A methionine with two tyrosines just beyond it marks the site explored here on the SUKH-3 immunity protein from Bacillales. Around it lie more tyrosines and many acidic side chains.

The target sequence is: MDKFSKETVRILTESGWYSGRRSDITRTSDFLQSKGYQLFPCVADVISEFGGIKYSFTRPNGDKDSFYINPEEAYGDYYEKEDFEEIEMRVNESLIAIGQARDDNMMMFMSESGKIFGEMGYYLVKFGDDIYEALDTLCLVLPGEEIE

The starting design, a 94-residue minibinder, is: MDAEELARLKKILKHFLERQIKKVKKKARKGEVSEDTAEEIIDALEDVVDDPEDSDTLTVTFDVRGHTITYEASSLEDLFELFKKISEIIRALA

Predicted starting complex, target first:
């Protein structure tokens, strides 16, 4: 059952993904719990299948871009759970950062219902209603749905 | 660019700069960057936030330790490129 376009499959495979990929999530889960989170099942699934994936590319307009899935790197030493409360209010759901996009300038979040958002400054965009749609949007360089 | 779009871009820029200031202050408190370097970066970011003269375009000047950006943004994509440039400079210094 194909959840991705052919191009997305190619990109993710070259970045280390394969169908049925599962990785040990213990370290990342412990990290998120240390930040005060209770892990969403959908986030656990994303970390297990896609954790550590990174893709660097050139956008059609010539700009360099990238995205990655790695909560520990996304939070680094700089972000805490409370830093994103305003965004949670805007989307009316709890969020956990799962990575970054826009060459590390956009935080990428997964909601408890599985939606994927990007946030950069005040700008907020939805990449998909689940990780598969979102990765297809990101890999195909499609516009997301801007959230006001 | 009409006034509504300009106001939107200024709001997005303001939030980005405020977040960068917060991150630099946190790095300085952790000793990851010197107080002098942090102060210089923060002053440069605050100069952008305190905003230039009336204009129907968004012009940004960011200058710290010989790293200079003078940038006119007329779209959201222009802002994303500006954010990337500012982040790269801060990352190189801190």
């Amino acid at each position: 059952m194909d959840k991705f376009s052919k191009e997305t499959v190619r990109i993710l495979t070259e970045s280390g993904w394969y169908s049925g990929r599962r990785s040990d999530i213990t370290r990342t889960s412990d990290f998120l719990q240390s930040k005060g989170y209770q892990l969403f099942p959908c986030v656990a699934d994303v970390i297990s299948e896609f954790g550590g994936i990174k893709y660097s590319f050139t956008r059609p307009n010539g700009d360099k871009d990238s995205f990655y899935i790695n909560p520990e790197e996304a939070y680094g030493d700089y972000y805490e759970k409370e830093d994103f409360e305003e965004i949670e209010m805007r989307v009316n759901e709890s969020l956990i950062a799962i990575g970054q996009a826009r060459d590390d300038n956009m935080m990428m979040f997964m909601s408890e219902s599985g939606k994927i958002f990007g946030e950069m400054g005040y700008y907020l965009v939805k990449f998909g209603d689940d990780i598969y749609e979102a990765l297809d949007t990101l890999c195909l360089v499609l516009p997301g749905e801007e959230i006001e | 660019m009409d006034a509504e779009e300009l106001a939107r871009l200024k709001k997005i820029l303001k939030h980005f700069l405020e977040r960068q200031i917060k991150k630099v202050k946190k790095k300085a408190r952790k000793g990851e960057v010197s107080e002098d370097t942090a102060e210089e970066i923060i002053d440069a970011l605050e100069d952008v936030v305190d905003d230039p003269e009336d204009s129907d375009t968004l012009t940004v000047t960011f200058d710290v330790r010989g790293h200079t950006i003078t940038y006119e943004a007329s779209s959201l994509e222009d802002l994303f490129e500006l954010f990337k440039k500012i982040s790269e400079i801060i990352r190189a210094l801190a």

Every structure below, like every gain, loss or tie, is a computed estimate rather than a measurement. The binder meets the target mainly through its first and third helices. Each trial mutates the parent, meaning the best design so far, and residues belong to the binder unless labelled as the target's.

Q: S75 sits in a loop, with no lasting target contact. Does S to T at position 75 compromise predicted binding?

A: No, it roughly matches the parent, which is kept. Threonine also stays clear of the target, so its extra methyl group probably has little to act on.

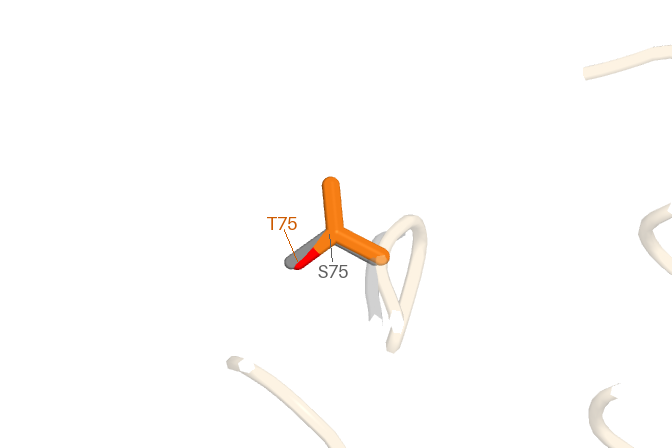
S to T at position 75, with the old side chain gray and the new one orange; target residues, blue in close-ups, are too distant to appear. Throughout, dashed lines are the polar contacts of just the one model drawn; the text follows the consensus of the predictions, so the two can differ.

Q: R8, in the first helix, forms a salt bridge with target E146. Does R to Y at position 8 strengthen the binder's modelled hold?

A: Yes, predicted binding strengthens, and Y8 is carried forward. Tyrosine hydrogen-bonds to target E146 and rests against target Y122, while I12 gains contact with target G121. The ring seems to add packing without giving up the polar partner.

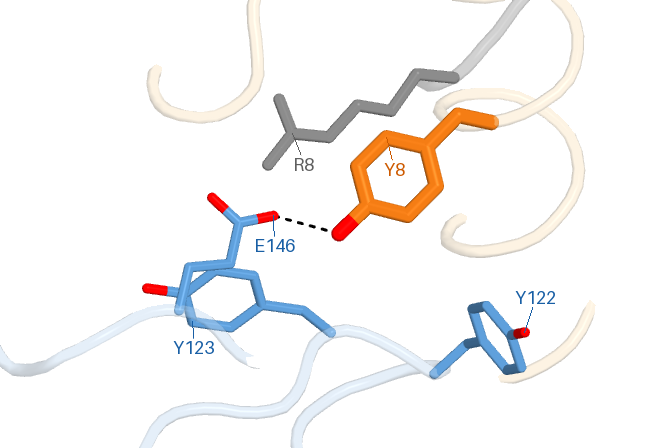
R to Y at position 8, with target Y122, Y123 and E146.

Q: In the first helix, K11 touches and hydrogen-bonds to target Y122, while R19 lies against target Y79 and pairs with target E119. Is a variant with K to A at position 11 and R to V at position 19 better, worse or the same?

A: Far worse, by prediction. Alanine still touches target Y122 without the hydrogen bond, and valine only grazes target Y79. The binder shifts, making some new contacts but losing the bridge from K22 to target D83. Losing two salt bridges is a plausible cause, though neither mutation is tested alone.

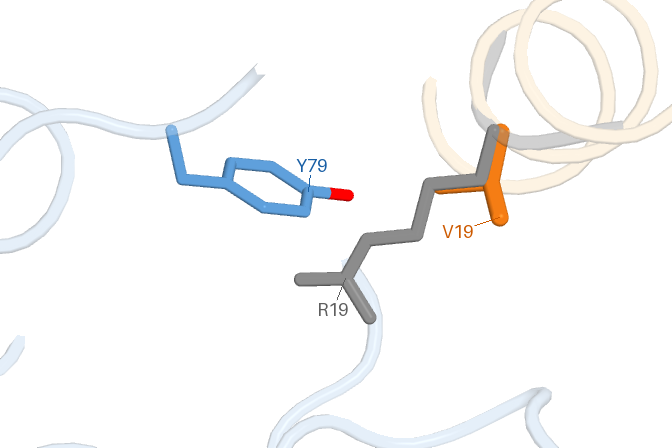
R to V at position 19 near target Y79, with the parent laid onto the new pose.

Q: K11 has its hydrogen bond to target Y122, and the loop residue S55 has no regular partner. True or false: K to L at position 11 with S to L at position 55 would favor binding.

A: True in the model, and both leucines enter the parent. L11 meets target Y122 with no hydrogen bond, and L55 stays off the target. Contacts are added between Y8 and target E146, E32 and target Y78, and K84 and target K64. These scattered gains do not reveal which mutation helps.

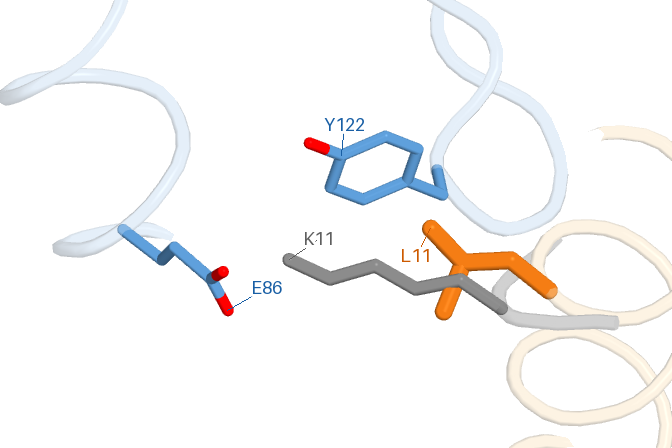
K to L at position 11, with target E86 and Y122.

Q: In the third helix, F80 nestles among target R102, M120 and Y123, and F83 also touches that methionine. Is binding impaired by F to Y at position 80 with F to I at position 83?

A: Yes, predicted binding is impaired. Y80 keeps those neighbors and hydrogen-bonds to target Y123, but I83 leaves the methionine for target N105, and E77 loses its bridge to target R102. The hydroxyl may fit poorly, or the methionine may miss its second ring.

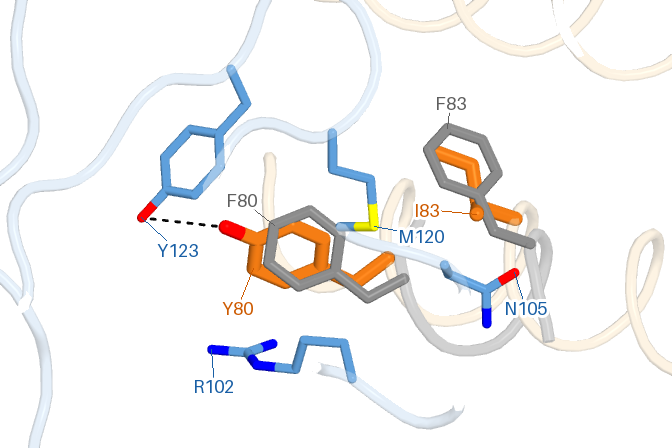
F to Y at position 80 and F to I at position 83, with target R102, N105, M120 and Y123.

Q: L11 leans on target Y122, and E81, in the third helix, sits near the similarly charged target D63. Does L to K at position 11 with E to R at position 81 compromise binding?

A: No, it is a computed improvement, and both are kept. K11 regains its hydrogen bond to target Y122, and R81 lies against target D63 in a salt bridge. Turning repulsion into attraction is a likely benefit, although the restored lysine may contribute.

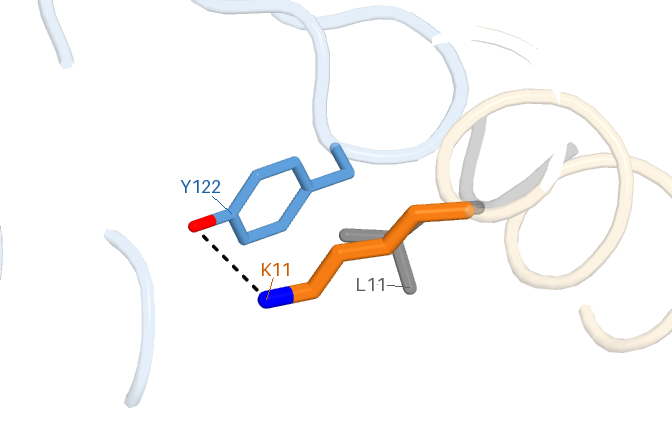
L to K at position 11, beside target Y122.

Q: H15, in the first helix, covers target G121 and Y122, while F80 contacts target R102, M120 and Y123. Does H to I at position 15 with F to S at position 80 strengthen the hold?

A: No, modelled binding gets much weaker. Isoleucine keeps the histidine's partners, but serine only brushes target N105 and M120, and K11, I12 and R19 all lose contacts. A gap where the ring was is the likeliest explanation, though the pair leaves that unproven.

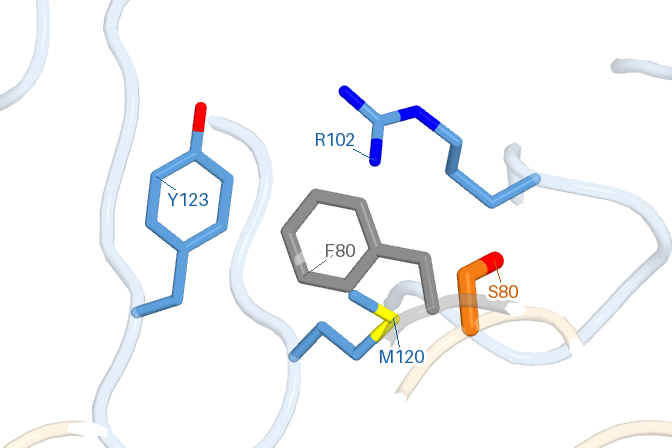
F to S at position 80, with target R102, M120 and Y123.

Q: Late in the third helix, E88 lies near the acidic target D103, and L93 is off the interface. With E to R at position 88 and L to D at position 93, is binding better, worse or the same?

A: The prediction is far worse. R88 forms a salt bridge with target D103, but K84 loses its own bridge to that residue and its packing against target K64. The new pair may merely replace an existing one, while aspartate, a poor helix former, may unsettle the helix.

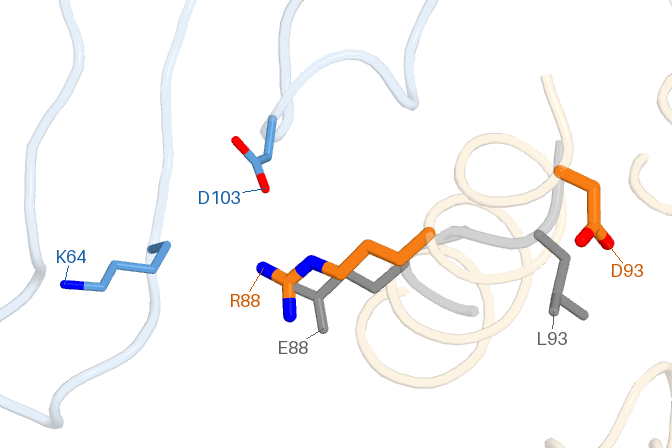
E to R at position 88 and L to D at position 93, with target K64 and D103.

Q: The ring of F80 spans target R102, M120 and Y123. True or false: F to L at position 80, alone, would favor binding.

A: False; it is expected to disfavor binding strongly. Leucine reaches target M120 and Y123 but not R102, and contacts made by K11, I12 and E32 disappear. This single mutation suggests that hydrophobicity is not enough here, and that the ring's reach and flat face matter.

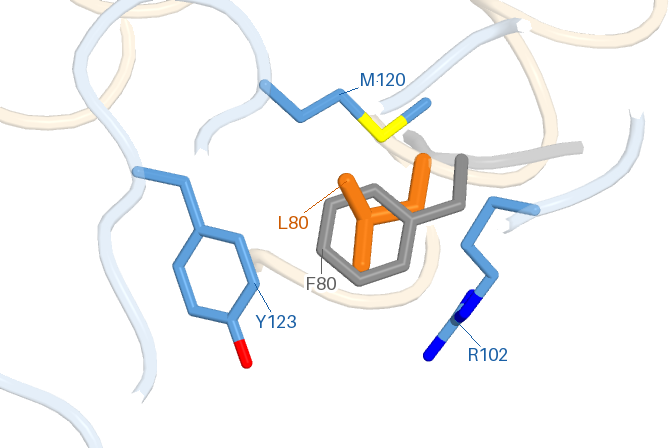
F to L at position 80, among target R102, M120 and Y123.

Q: A3 and L93, near opposite ends of the chain, have no stable target contacts. Is binding impaired by A to E at position 3 with L to D at position 93?

A: Yes, the model finds it impaired. Neither new residue engages the target, so contacts do not explain the loss. An effect on the binder's own fold is possible.

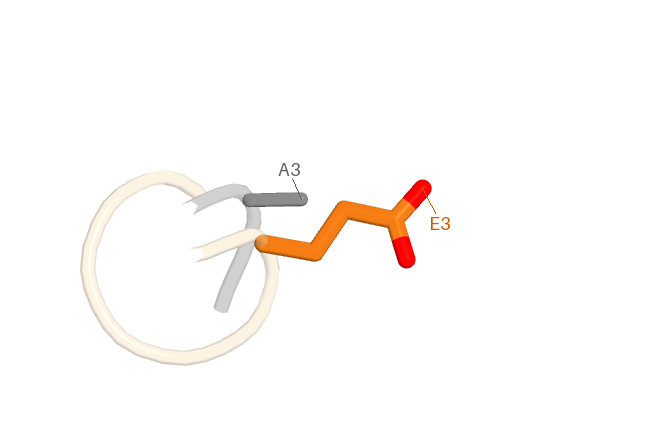
A to E at position 3, with no target residue near enough to draw.

Q: L76, in the third helix, touches target Y123, which F80 contacts along with target R102 and M120. Does L to I at position 76 with F to Y at position 80 compromise binding?

A: Yes, it compromises predicted binding. I76 keeps its partner, but Y80 loses target Y123, and E77 ends up near the like charge of target D63. Both Y80 variants have fallen behind, hinting that the hydroxyl is unwelcome, although each carries a second mutation.

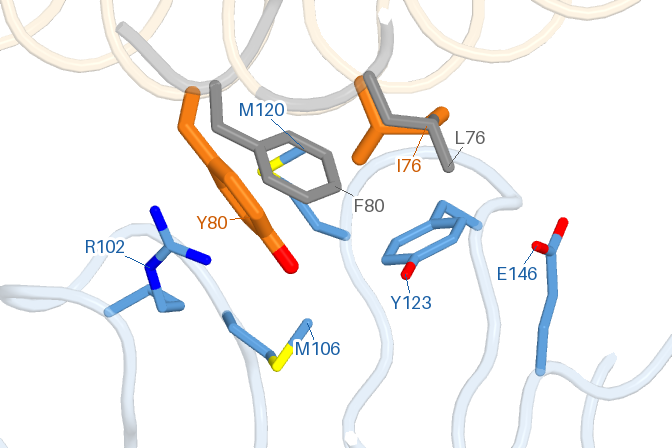
L to I at position 76 and F to Y at position 80, with target residues including R102, M120 and Y123.

Q: E88 still sits close to the negative charge of target D103. Does E to R at position 88, by itself, strengthen the hold?

A: No, computed binding gets weaker. This time arginine finds no lasting partner, yet K84 again loses its bridge to target D103 and its packing against target K64. Both R88 variants thus suggest that a positive charge one helical turn away displaces K84.

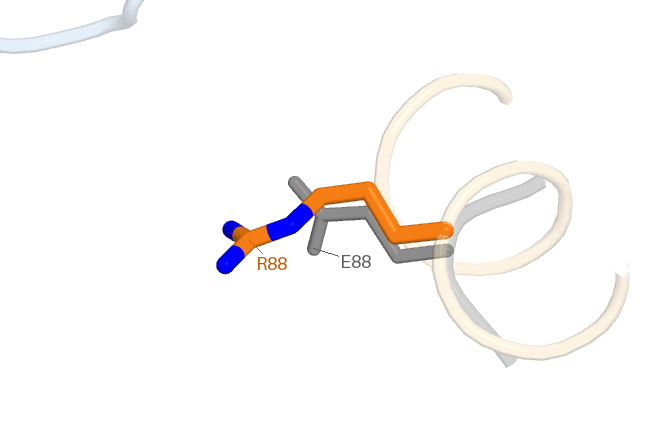
E to R at position 88, with no target residue within drawing range.

Q: K85 and L93 both sit in the third helix without engaging the target. Is K to R at position 85 with L to D at position 93 better, worse or the same?

A: Worse, in the model. Neither replacement settles against the target, leaving no direct explanation. Every variant carrying D93 loses ground, so the leucine may support the binder's structure, but that mutation is never isolated.

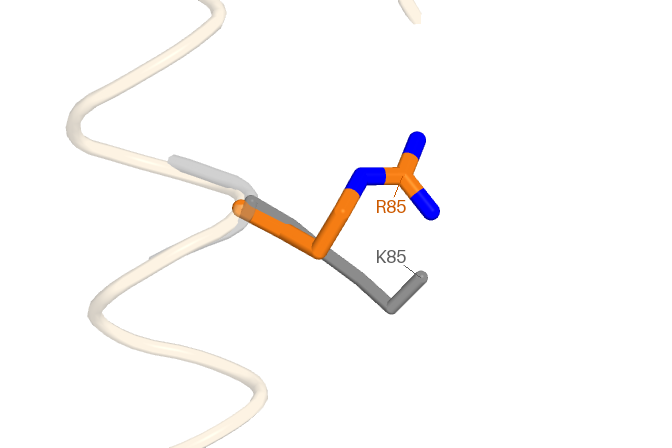
K to R at position 85, with no target residue close enough to show.

Q: K23, in the first helix, skims target Y79, and F80 sits against target R102, M120 and Y123. True or false: K to A at position 23 with F to L at position 80 would favor binding.

A: False; predicted binding falls sharply. No reliable arrangement of the complex emerges, so new contacts cannot be described. L80 is already costly alone and could account for much of this.

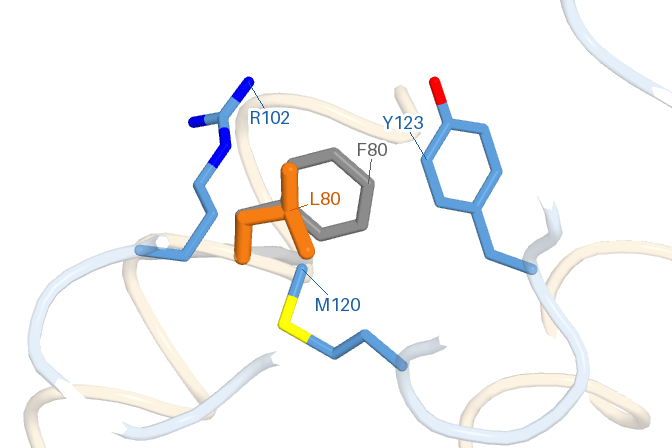
F to L at position 80, with the variant laid onto the parent's pose beside target R102, M120 and Y123.

Q: K11 hydrogen-bonds to target Y122, and K30, late in the first helix, touches target D77 and hydrogen-bonds to its backbone. Is binding impaired by K to E at position 11 with K to L at position 30?

A: Yes, modelled binding is impaired. E11 still touches target Y122 and L30 meets target D77 and Y78, but both hydrogen bonds vanish, as do those from K26 and K84 to the target backbone. A more negative helix probably suits this acidic surface less well.

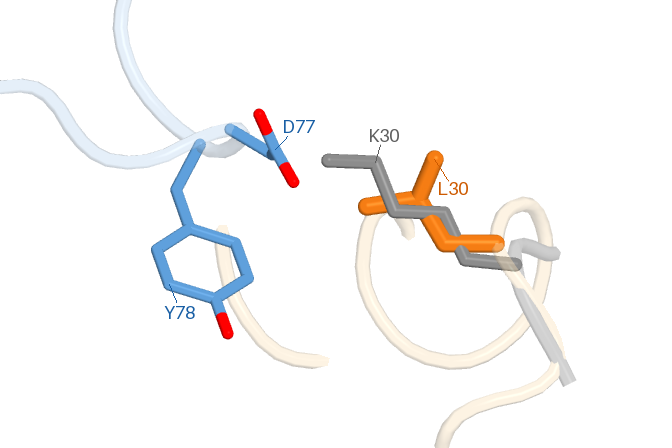
K to L at position 30, with target D77 and Y78.

Q: R81 pairs with target D63, while K84 bridges to target D103 and hydrogen-bonds to the backbone of target K64. Does R to S at position 81 with K to S at position 84 compromise binding?

A: No, it is predicted to roughly match the parent, which stays. S81 hydrogen-bonds to target D63, and S84 touches it too. R91 takes over the bridge to target D103, and E88 no longer crowds that charge, which may together offset the losses.

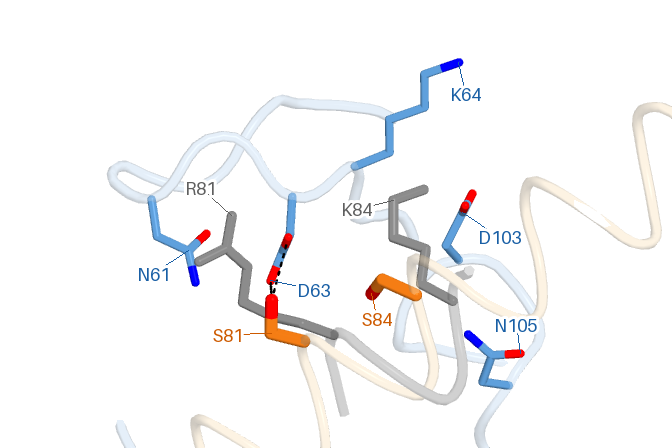
R to S at position 81 and K to S at position 84, with target residues including D63, K64 and D103.

Q: Y8 engages target Y122 and E146, and K30 holds the backbone of target D77. Does Y to Q at position 8 with K to Y at position 30 strengthen the hold?

A: No, predicted binding gets far weaker. Q8 has no persistent contact, and Y30 scarcely reaches target D77. The first helix appears to lose an anchor at each end, though their separate costs are unknown.

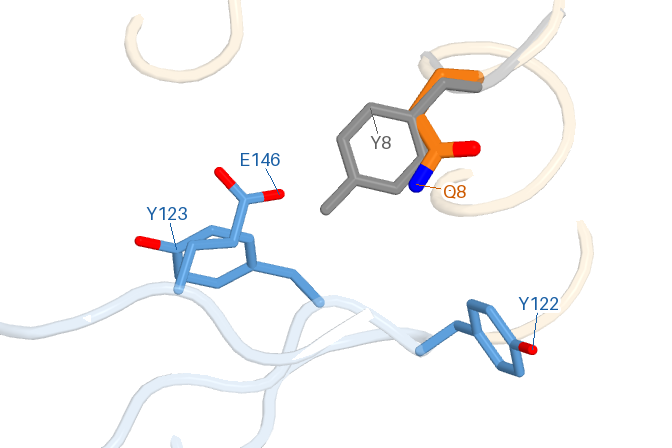
Y to Q at position 8, with target Y122, Y123 and E146.

The best design comes from the sixth trial and is predicted to bind far better than the start. It carries R to Y at position 8, S to L at position 55 and E to R at position 81.

Its sequence is: MDAEELAYLKKILKHFLERQIKKVKKKARKGEVSEDTAEEIIDALEDVVDDPEDLDTLTVTFDVRGHTITYEASSLEDLFRLFKKISEIIRALA

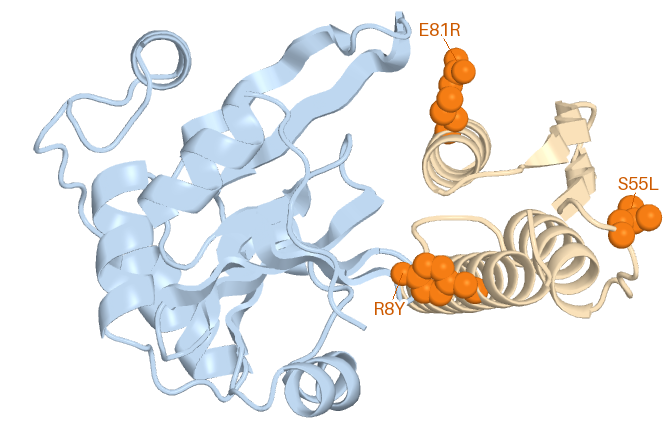
The final complex, with the target pale blue, the binder pale orange and side chains that differ from the start as orange spheres.

The predictions favor phenylalanine at position 80 against target R102, M120 and Y123, flanked by hydrophobic L76 and F83. They also favor tyrosine at position 8, offering a ring to target Y122 and a hydrogen bond to target E146, with I12 and H15 covering the target's G121 and Y122. Lysine and leucine both appear at position 11 in improved designs.

Around these, the favored design sets long basic side chains against target acids: R19 with target E119, K22 with target D83, K30 with target D77, R81 with target D63 and K84 with target D103. Serines are tolerated at the last two positions, apparently because other contacts compensate. The predictions argue against smaller residues at position 80, arginine at 88 and, less certainly, tyrosine at 80, aspartate at 93 and wholesale loss of the first helix's positive charges.